The binder covers a surface of the acyl-ACP thioesterase N-terminal hotdog domain-containing protein from Planctomycetia where the first strand, the end of a helix and a segment near the C-terminus meet. The binder is an 80-residue minibinder that approaches with its first two helices. All structures and outcomes here are computed, and none has been checked by experiment.

Target sequence: MAVVFTRTFRVPDEDIDRQQHVNNVAFVRYVQDTAVAHWRAIAPADMQAAFTWVVRRHEIDYLRPGLPGDELEARTWVGEPSAATWERFTEISRPADGQLLVKCRTVWVLLDATTLRPRRVDARMTDLLGGGETPAE

Starting binder, the first running best: RSKFTLSDSDKVLLQSYKTNIGEKPPEEVPDMIVEYHRQLAKRFAEKGSPLGKAILKIFDENPDPKEALRKLREFFKENF

Here is the predicted structure of the unmutated complex.
Amino acid sequence: MAVVFTRTFRVPDEDIDRQQHVNNVAFVRYVQDTAVAHWRAIAPADMQAAFTWVVRRHEIDYLRPGLPGDELEARTWVGEPSAATWERFTEISRPADGQLLVKCRTVWVLLDATTLRPRRVDARMTDLLGGGETPAE
Amino acid sequence: RSKFTLSDSDKVLLQSYKTNIGEKPPEEVPDMIVEYHRQLAKRFAEKGSPLGKAILKIFDENPDPKEALRKLREFFKENF
Repeated sequence: MAVVFTRTFRVPDEDIDRQQHVNNVAFVRYVQDTAVAHWRAIAPADMQAAFTWVVRRHEIDYLRPGLPGDELEARTWVGEPSAATWERFTEISRPADGQLLVKCRTVWVLLDATTLRPRRVDARMTDLLGGGETPAE
Repeated sequence: RSKFTLSDSDKVLLQSYKTNIGEKPPEEVPDMIVEYHRQLAKRFAEKGSPLGKAILKIFDENPDPKEALRKLREFFKENF
């Protein structure tokens, strides 16, 4: 069963485009920031020192626009690892009106922090992050 | 000296708590991080971890996140 990490934040003014919407590229940053925050919130110091993650792929659905001053909620969880890769799911919503703005699937690659070679995702990481299909409520 | 017999999985849980709860000032641990760690303890407890069960009990007895954090730090000092 996946453990869901939640992060809330206010849209920075600099992320608003000329059409008064959150820039679509800014959402990519929000997705990545949320994943980094998740890892940093739960990984032991030795694992944070020994490993780093790089993105291989983002698949993003932009469902509704973000607006100036929005307070957003990012929910993220991991799917199943495969060798050195691990899929991650992120949903960004606006609690004020209950709207889902972005759905994202990201494929992360685990690297040794020193050699930068891919490393297999092991049981320690699945113990900490979980894994599964649909998040628990 | 621990009174718990720790599996390899429990050792990972312990080190996660030490890094992210025990070694940080309480003001640097947002409530959402405390809630995540509550869910993590629940996951371990459901798999039969004695450490997970002990931690989850502290969360159940202390619904306020800051009080739970304080009690957890005491628990880890006394046992590890």

Problem: Binder Ser16 hydrogen-bonds to the backbone of target Ile42, and binder Ile33 rests on target Phe5. What does Ser16→Gly/Ile33→Val do?

Solution: Computed binding is essentially unchanged, so the starting design stays. Both smaller residues only graze the target, while binder Gln39 gains a hydrogen bond to the target's Val4 backbone, perhaps offsetting the losses.

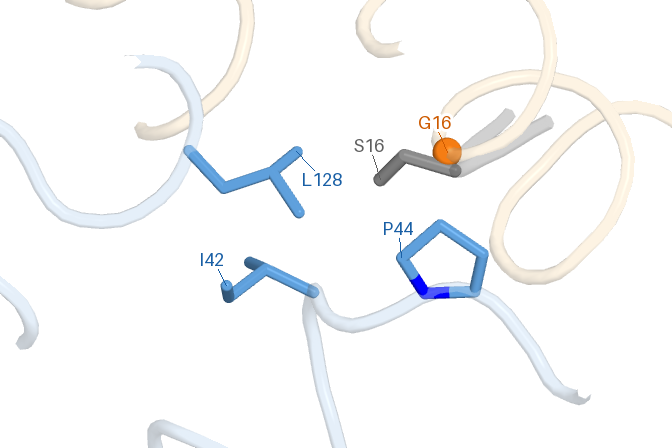
Ser16→Gly, with the old residue gray, the new one orange, and target Ile42, Pro44 and Leu128 blue. The close-ups each come from a single predicted structure, whose polar contacts are dashed; the text follows the consensus of the predictions, so the two can differ.

Problem: Binder Ser9 hydrogen-bonds to target Asp127, and binder Thr19 meets target Pro44 and Ala45. Binder Tyr36 lies against target Val3, Val4, Phe5, His38 and Ile42, hydrogen-bonding to His38 and the Leu128 backbone. How does Ser9→Ala/Thr19→Ala/Tyr36→Phe fare?

Solution: The calculation strongly disfavors it and gives no reliable placement. Each mutation removes a hydroxyl, so lost hydrogen bonds are a plausible cause.

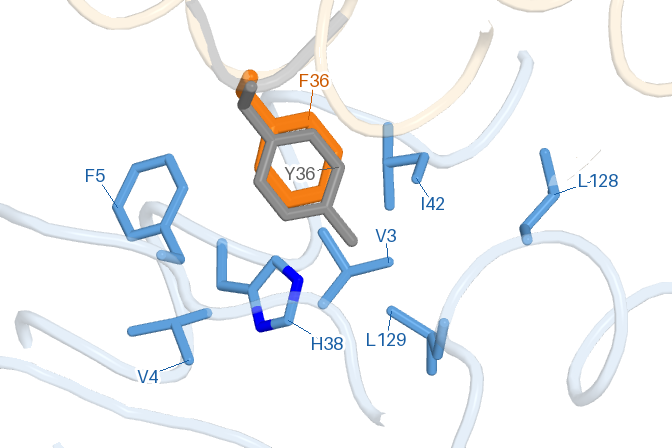
Tyr36→Phe among target Val3, Phe5, His38, Ile42 and Leu128.

Problem: What if Tyr36→Ile alone replaces the ring that reaches target His38 and Leu128?

Solution: This design is expected to be a weaker binder, and its position is uncertain. Isoleucine is hydrophobic but shorter, and its side chain cannot make the hydrogen bonds that probably anchor the starting design.

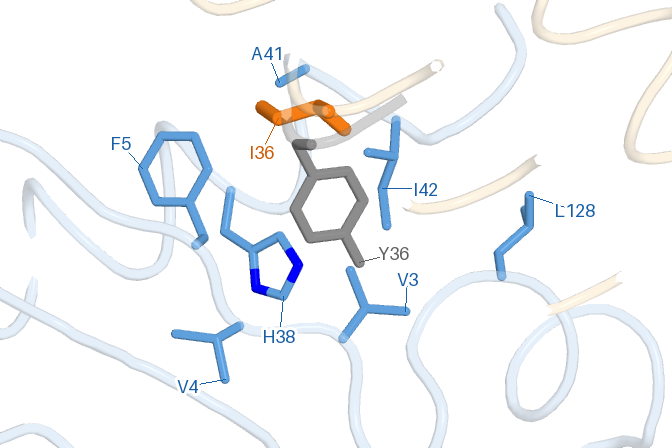
Tyr36→Ile beside target Val3, Phe5, His38 and Ile42.

Problem: Binder Asn20 hydrogen-bonds to the backbone of target Ala41, Ile42 and Ala43, at the helix end. What follows from Asn20→Met/Tyr36→Phe, which also alters the partner of target His38?

Solution: Computed binding goes down sharply. No dependable arrangement emerges, possibly because both binder helices give up polar anchors.

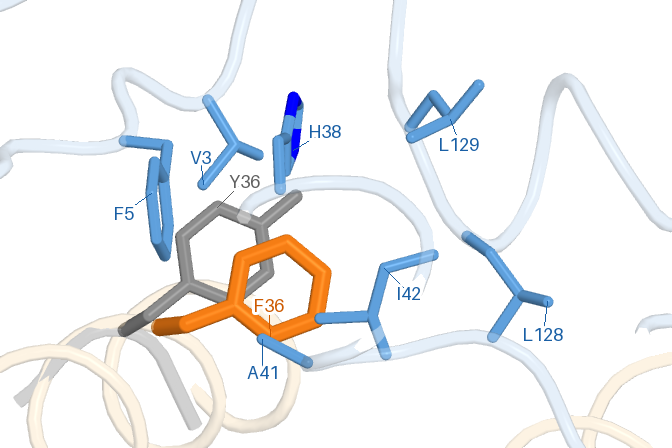
Tyr36→Phe, overlaid on the earlier pose, near target Phe5, His38 and Leu128.

Problem: Binder Gln15 touches target Pro44, while binder Ile33 and Tyr36 share target Phe5. How does Gln15→Leu/Ile33→Leu/Tyr36→Val compare?

Solution: It is predicted to diminish binding, and its contacts cannot be trusted. Losing the tyrosine may be explanation enough, though the other mutations could contribute.

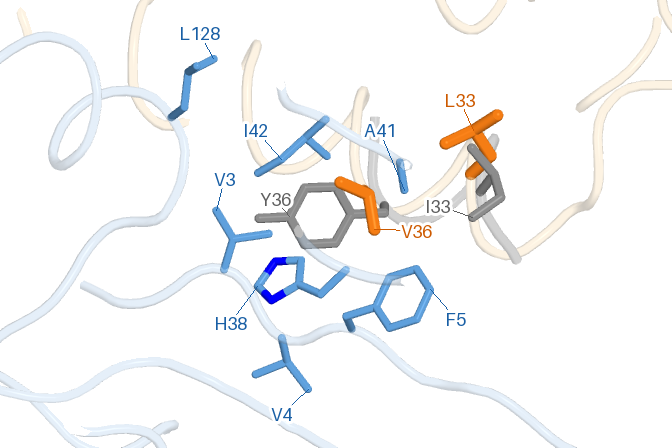
Tyr36→Val and Ile33→Leu facing target Phe5, His38, Ala41 and Ile42.

Problem: Binder Arg43 hydrogen-bonds to the backbone of target Met1 and Thr126, two turns from where binder Tyr36 meets target Phe5 and Ile42. What comes of Tyr36→Lys/Arg43→Val?

Solution: A much weaker binder is expected, with no clear docking. Lysine would bring a charge into largely hydrophobic surroundings, and valine cannot replace arginine's hydrogen bonds.

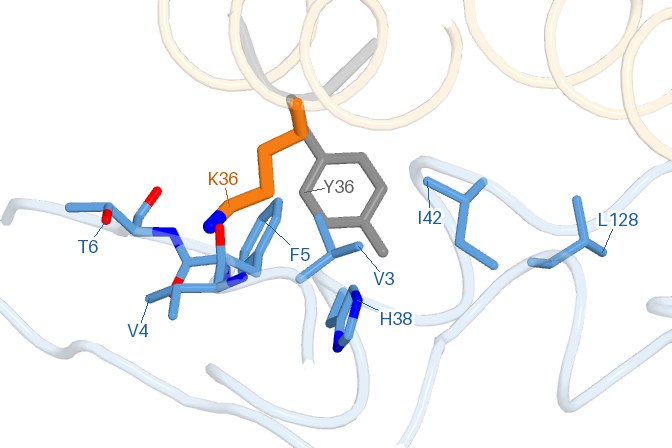
Tyr36→Lys, superimposed on the earlier pose, near target Phe5, His38 and Ile42.

Problem: Binder Asn20 holds the target's helix end, and binder Tyr36 bonds to target His38. What is the effect of Asn20→Tyr/Tyr36→Ile?

Solution: The calculation favors this design, which becomes the running best. Tyr20 lies along target Arg40 through Ala43, hydrogen-bonding to Gln48 and the Arg40 and Ala43 backbones. Ile36 meets target Val3, Phe5 and Ile42, and binder Gln39 bonds to the target's Val4 backbone. Since Ile36 alone is disfavored, the gain likely comes from Tyr20, whose ring and hydroxyl reach farther than asparagine can.

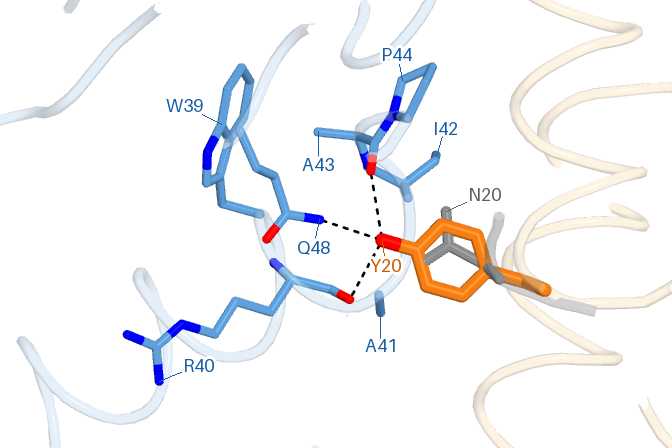
Asn20→Tyr with target Arg40, Ala41, Ile42, Ala43 and Gln48.

Problem: Binder Met32, on the second helix, now leans on target Phe5. What does Met32→Asn do?

Solution: Computed binding goes up, and the mutation is kept. Asn32 retains the contact with target Phe5 and adds a hydrogen bond to the neighboring Thr6 backbone. A short amide seems well suited to this strand's available backbone groups.

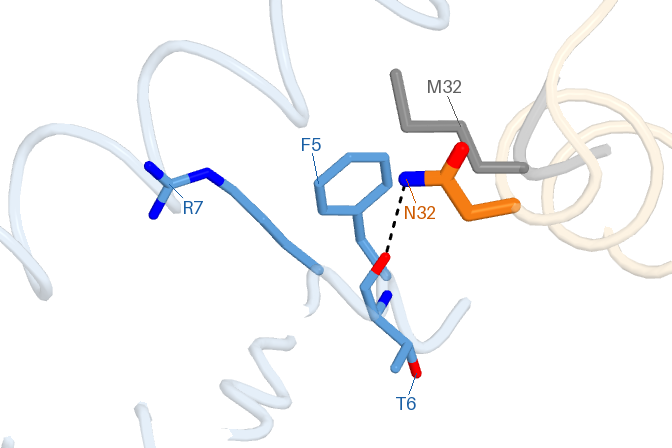
Met32→Asn beside target Phe5, Thr6 and Arg7.

Problem: Binder Asn32 bonds to target Thr6, binder Ile33 touches target Ala41, and binder Leu40 sits against target Ile42 and Leu128. How does Asn32→Asp/Ile33→Gln/Leu40→Lys fare?

Solution: It is heavily disfavored by the calculation. Asp32 loses the backbone bond, perhaps because it lacks the amide's hydrogen donor, and Gln33 only brushes the target. Lys40 keeps leucine's hydrophobic neighbors, which probably accommodate its charge poorly.

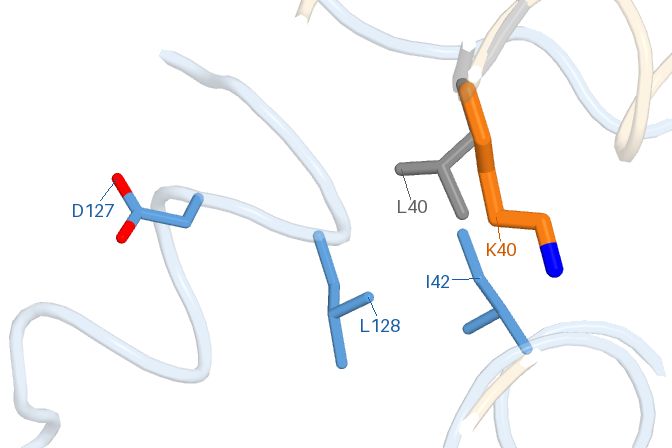
Leu40→Lys near target Ile42, Asp127 and Leu128.

Problem: Binder Gln39 bonds to the target's Val4 backbone, and binder Leu40 contacts target Ile42 and Leu128. What about Gln39→Met/Leu40→Phe?

Solution: The pair is predicted to diminish binding greatly, leaving the complex poorly defined. Methionine gives up the amide, and phenylalanine may be too bulky, but their effects cannot be separated.

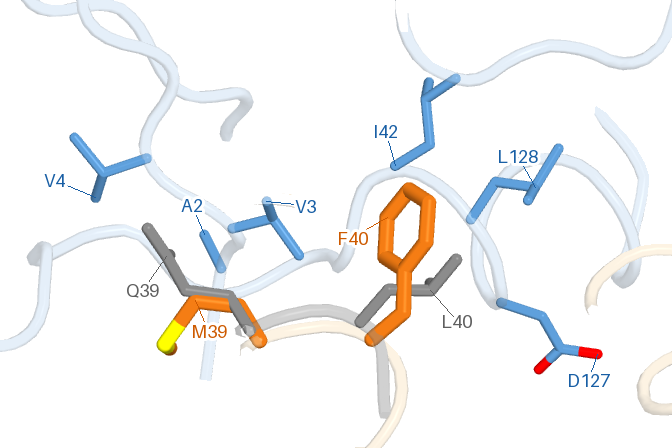
Leu40→Phe and Gln39→Met, overlaid on the earlier pose, with target Val3, Val4, Ile42 and Leu128.

Problem: Binder Arg43 bonds to the backbone of target Met1, Thr126 and Asp127, while Lys53, on the binder's third helix, has no lasting target contact. What does Arg43→Lys/Lys53→Glu bring?

Solution: A stronger binder is expected, and both mutations carry forward. Lys43 keeps the bonds to target Thr126 and Asp127 and rests against Met1 and Gly130, while Glu53 stays off the interface. These contacts do not explain the gain.

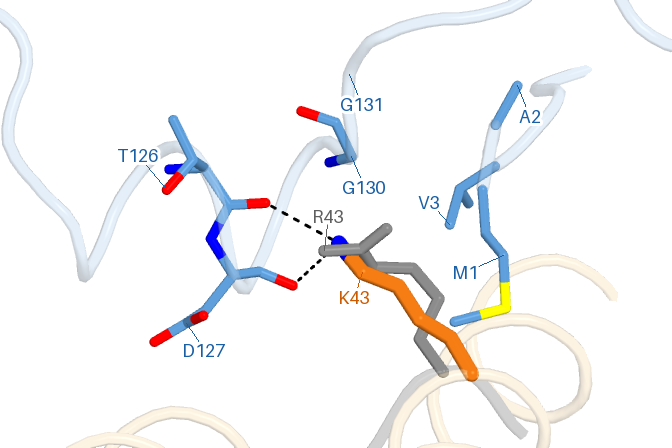
Arg43→Lys among target Met1, Thr126, Asp127 and Gly130.

Problem: Binder Gly22 has no consistent target partner, binder Ile33 touches target Ala41, and binder Phe44 lies against target Asp127. How does Gly22→Ile/Ile33→Val/Phe44→Arg compare?

Solution: It is predicted to boost binding and becomes the running best. Val33 skims target Ala41, and neither Ile22 nor Arg44 steadily engages the target. Binder Lys43 shifts its hydrogen bonding to the target's Met1 backbone. Arginine might complement nearby target Asp127 in charge, but the contacts leave the cause open.

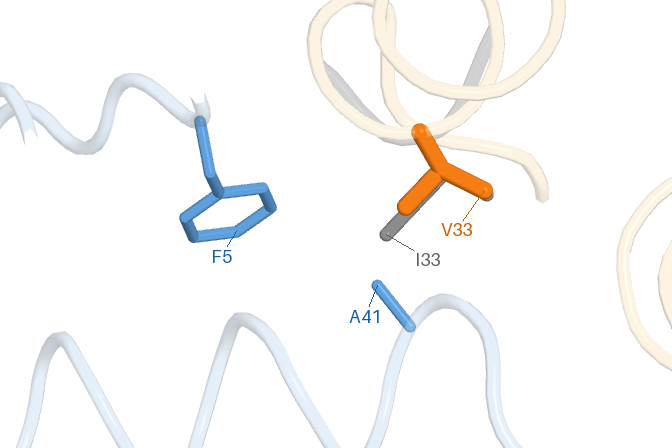
Ile33→Val near target Phe5 and Ala41.

Problem: Binder Tyr20 covers the target's helix end, binder Leu40 touches target Val3 and Leu128, and binder Lys43 bonds to target Met1. What follows from Tyr20→Glu/Leu40→Val/Lys43→Met?

Solution: Computed binding drops steeply, and the binder cannot be placed with confidence. Losing the ring, some hydrophobic bulk and a hydrogen donor together probably loosens both helices.

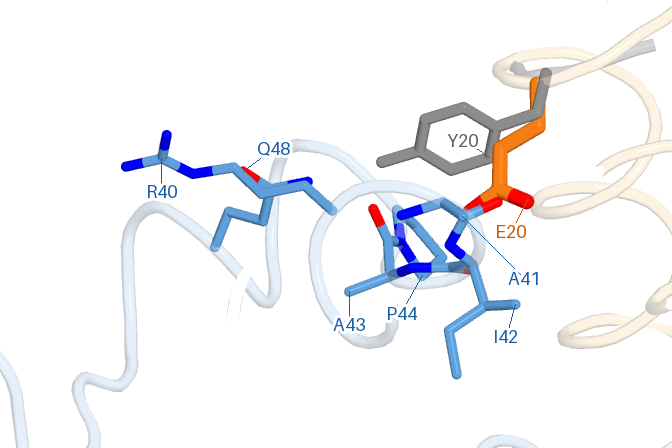
Tyr20→Glu, superimposed on the earlier pose, beside target Arg40, Ala43 and Gln48.

Problem: Binder Ser9 bonds to target Asp127, and binder Ile36 nestles among target Val3, Phe5, His38 and Ile42. What does Ser9→Asn/Ile36→Tyr do?

Solution: The calculation disfavors it by a wide margin. Asn9 still bonds to target Asp127 and Tyr36 recovers its old hydrogen bonds, but binder Asn32 leaves target Phe5 and binder Gln39 loses its bond to target Val4. The larger side chains may disturb the fit along the strand.

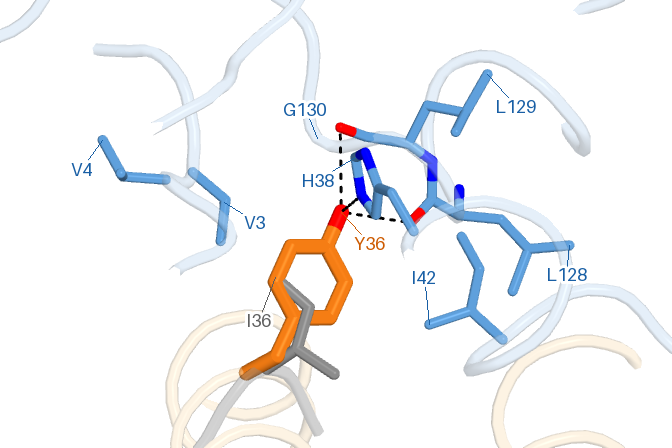
Ile36→Tyr with target Val3, Val4, His38, Ile42 and Leu128.

Problem: Binder His37, on the second helix, rests against target Ile42. How does His37→Phe fare?

Solution: Computed binding goes down. Phe37 still touches target Ile42 and the binder's first helix gains contacts, but binder Asn32 and Leu40 lose their packing against target Phe5 and Leu128, respectively. The more hydrophobic ring may nudge the second helix out of place.

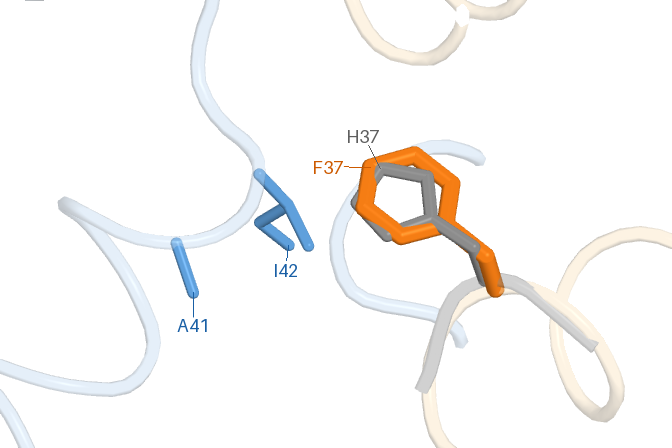
His37→Phe beside target Ala41 and Ile42.

Problem: Binder Ser9 and Asn32 bond to target Asp127 and Thr6, respectively, and binder Ile36 lies between the target's strand and helix. What comes of Ser9→Arg/Asn32→Val/Ile36→Leu?

Solution: This design is expected to be a far weaker binder, and it has no settled position. Valine cannot make asparagine's bond to the strand, which may matter, although the long arginine and differently branched leucine could also fit poorly.

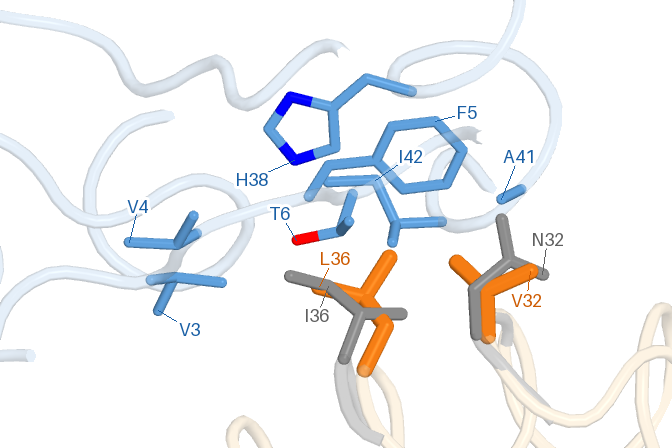
Ile36→Leu and Asn32→Val facing target Val3, Phe5, Thr6, His38 and Ile42.

Problem: Binder Ile36 contacts target Val3, Phe5, His38 and Ile42, whereas Leu69, on the binder's fourth helix, is outside the interface. What is the effect of Ile36→Tyr/Leu69→Ala?

Solution: It is predicted to diminish binding. Tyr36 hydrogen-bonds to target His38 and the Leu128 and Leu129 backbones, while binder Lys43 loses touch with target Gly130. The contacts offer little explanation, and Ala69 might instead weaken the binder's own packing.

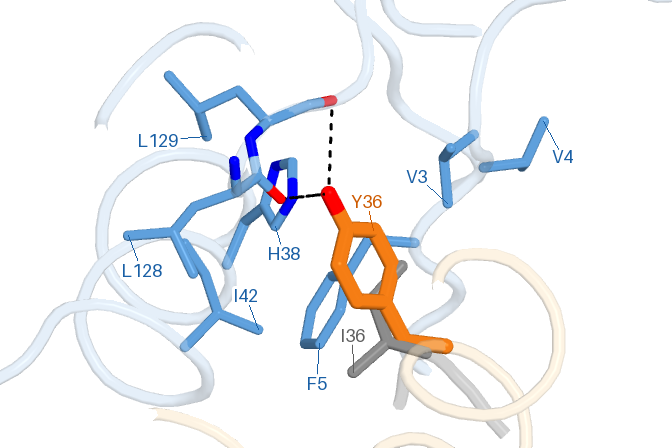
Ile36→Tyr among target Phe5, His38, Ile42, Leu128 and Leu129.

The best design overall carries Asn20→Tyr/Gly22→Ile/Met32→Asn/Ile33→Val/Tyr36→Ile/Arg43→Lys/Phe44→Arg/Lys53→Glu. It is expected to be a much stronger binder than the starting design, and its interface is predicted with confidence.

Final sequence: RSKFTLSDSDKVLLQSYKTYIIEKPPEEVPDNVVEIHRQLAKKRAEKGSPLGEAILKIFDENPDPKEALRKLREFFKENF

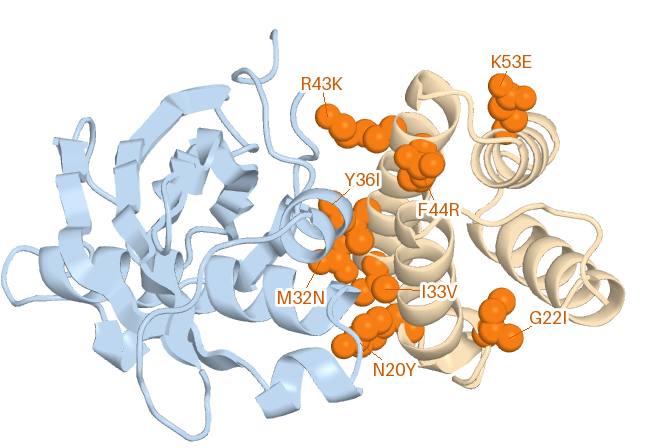
The final complex, with the target pale blue, the binder pale orange, and side chains that differ from the start as orange spheres.

The predictions favor a binder that covers the target's hydrophobic patch and hydrogen-bonds to the backbone around it. The clearest preferences are tyrosine at binder position 20, spanning the target's helix end to Gln48, and asparagine at 32, bonding to the target's Thr6 backbone. With Tyr20 present, binder Ile36 and Leu40 supply medium-sized hydrophobic side chains against target Val3, Phe5, Ile42 and Leu128. Without it, tyrosine is preferred at 36. Around the rim, binder Ser9, Gln39 and Lys43 provide hydrogen bonds, although their separate contributions are untested.

The calculation argues against phenylalanine at binder position 37. It also disfavors designs that put a charge at 36 or 40, remove the amides at 32 or 39, or replace Tyr20 with glutamate, though each of these warnings rests on several mutations made together.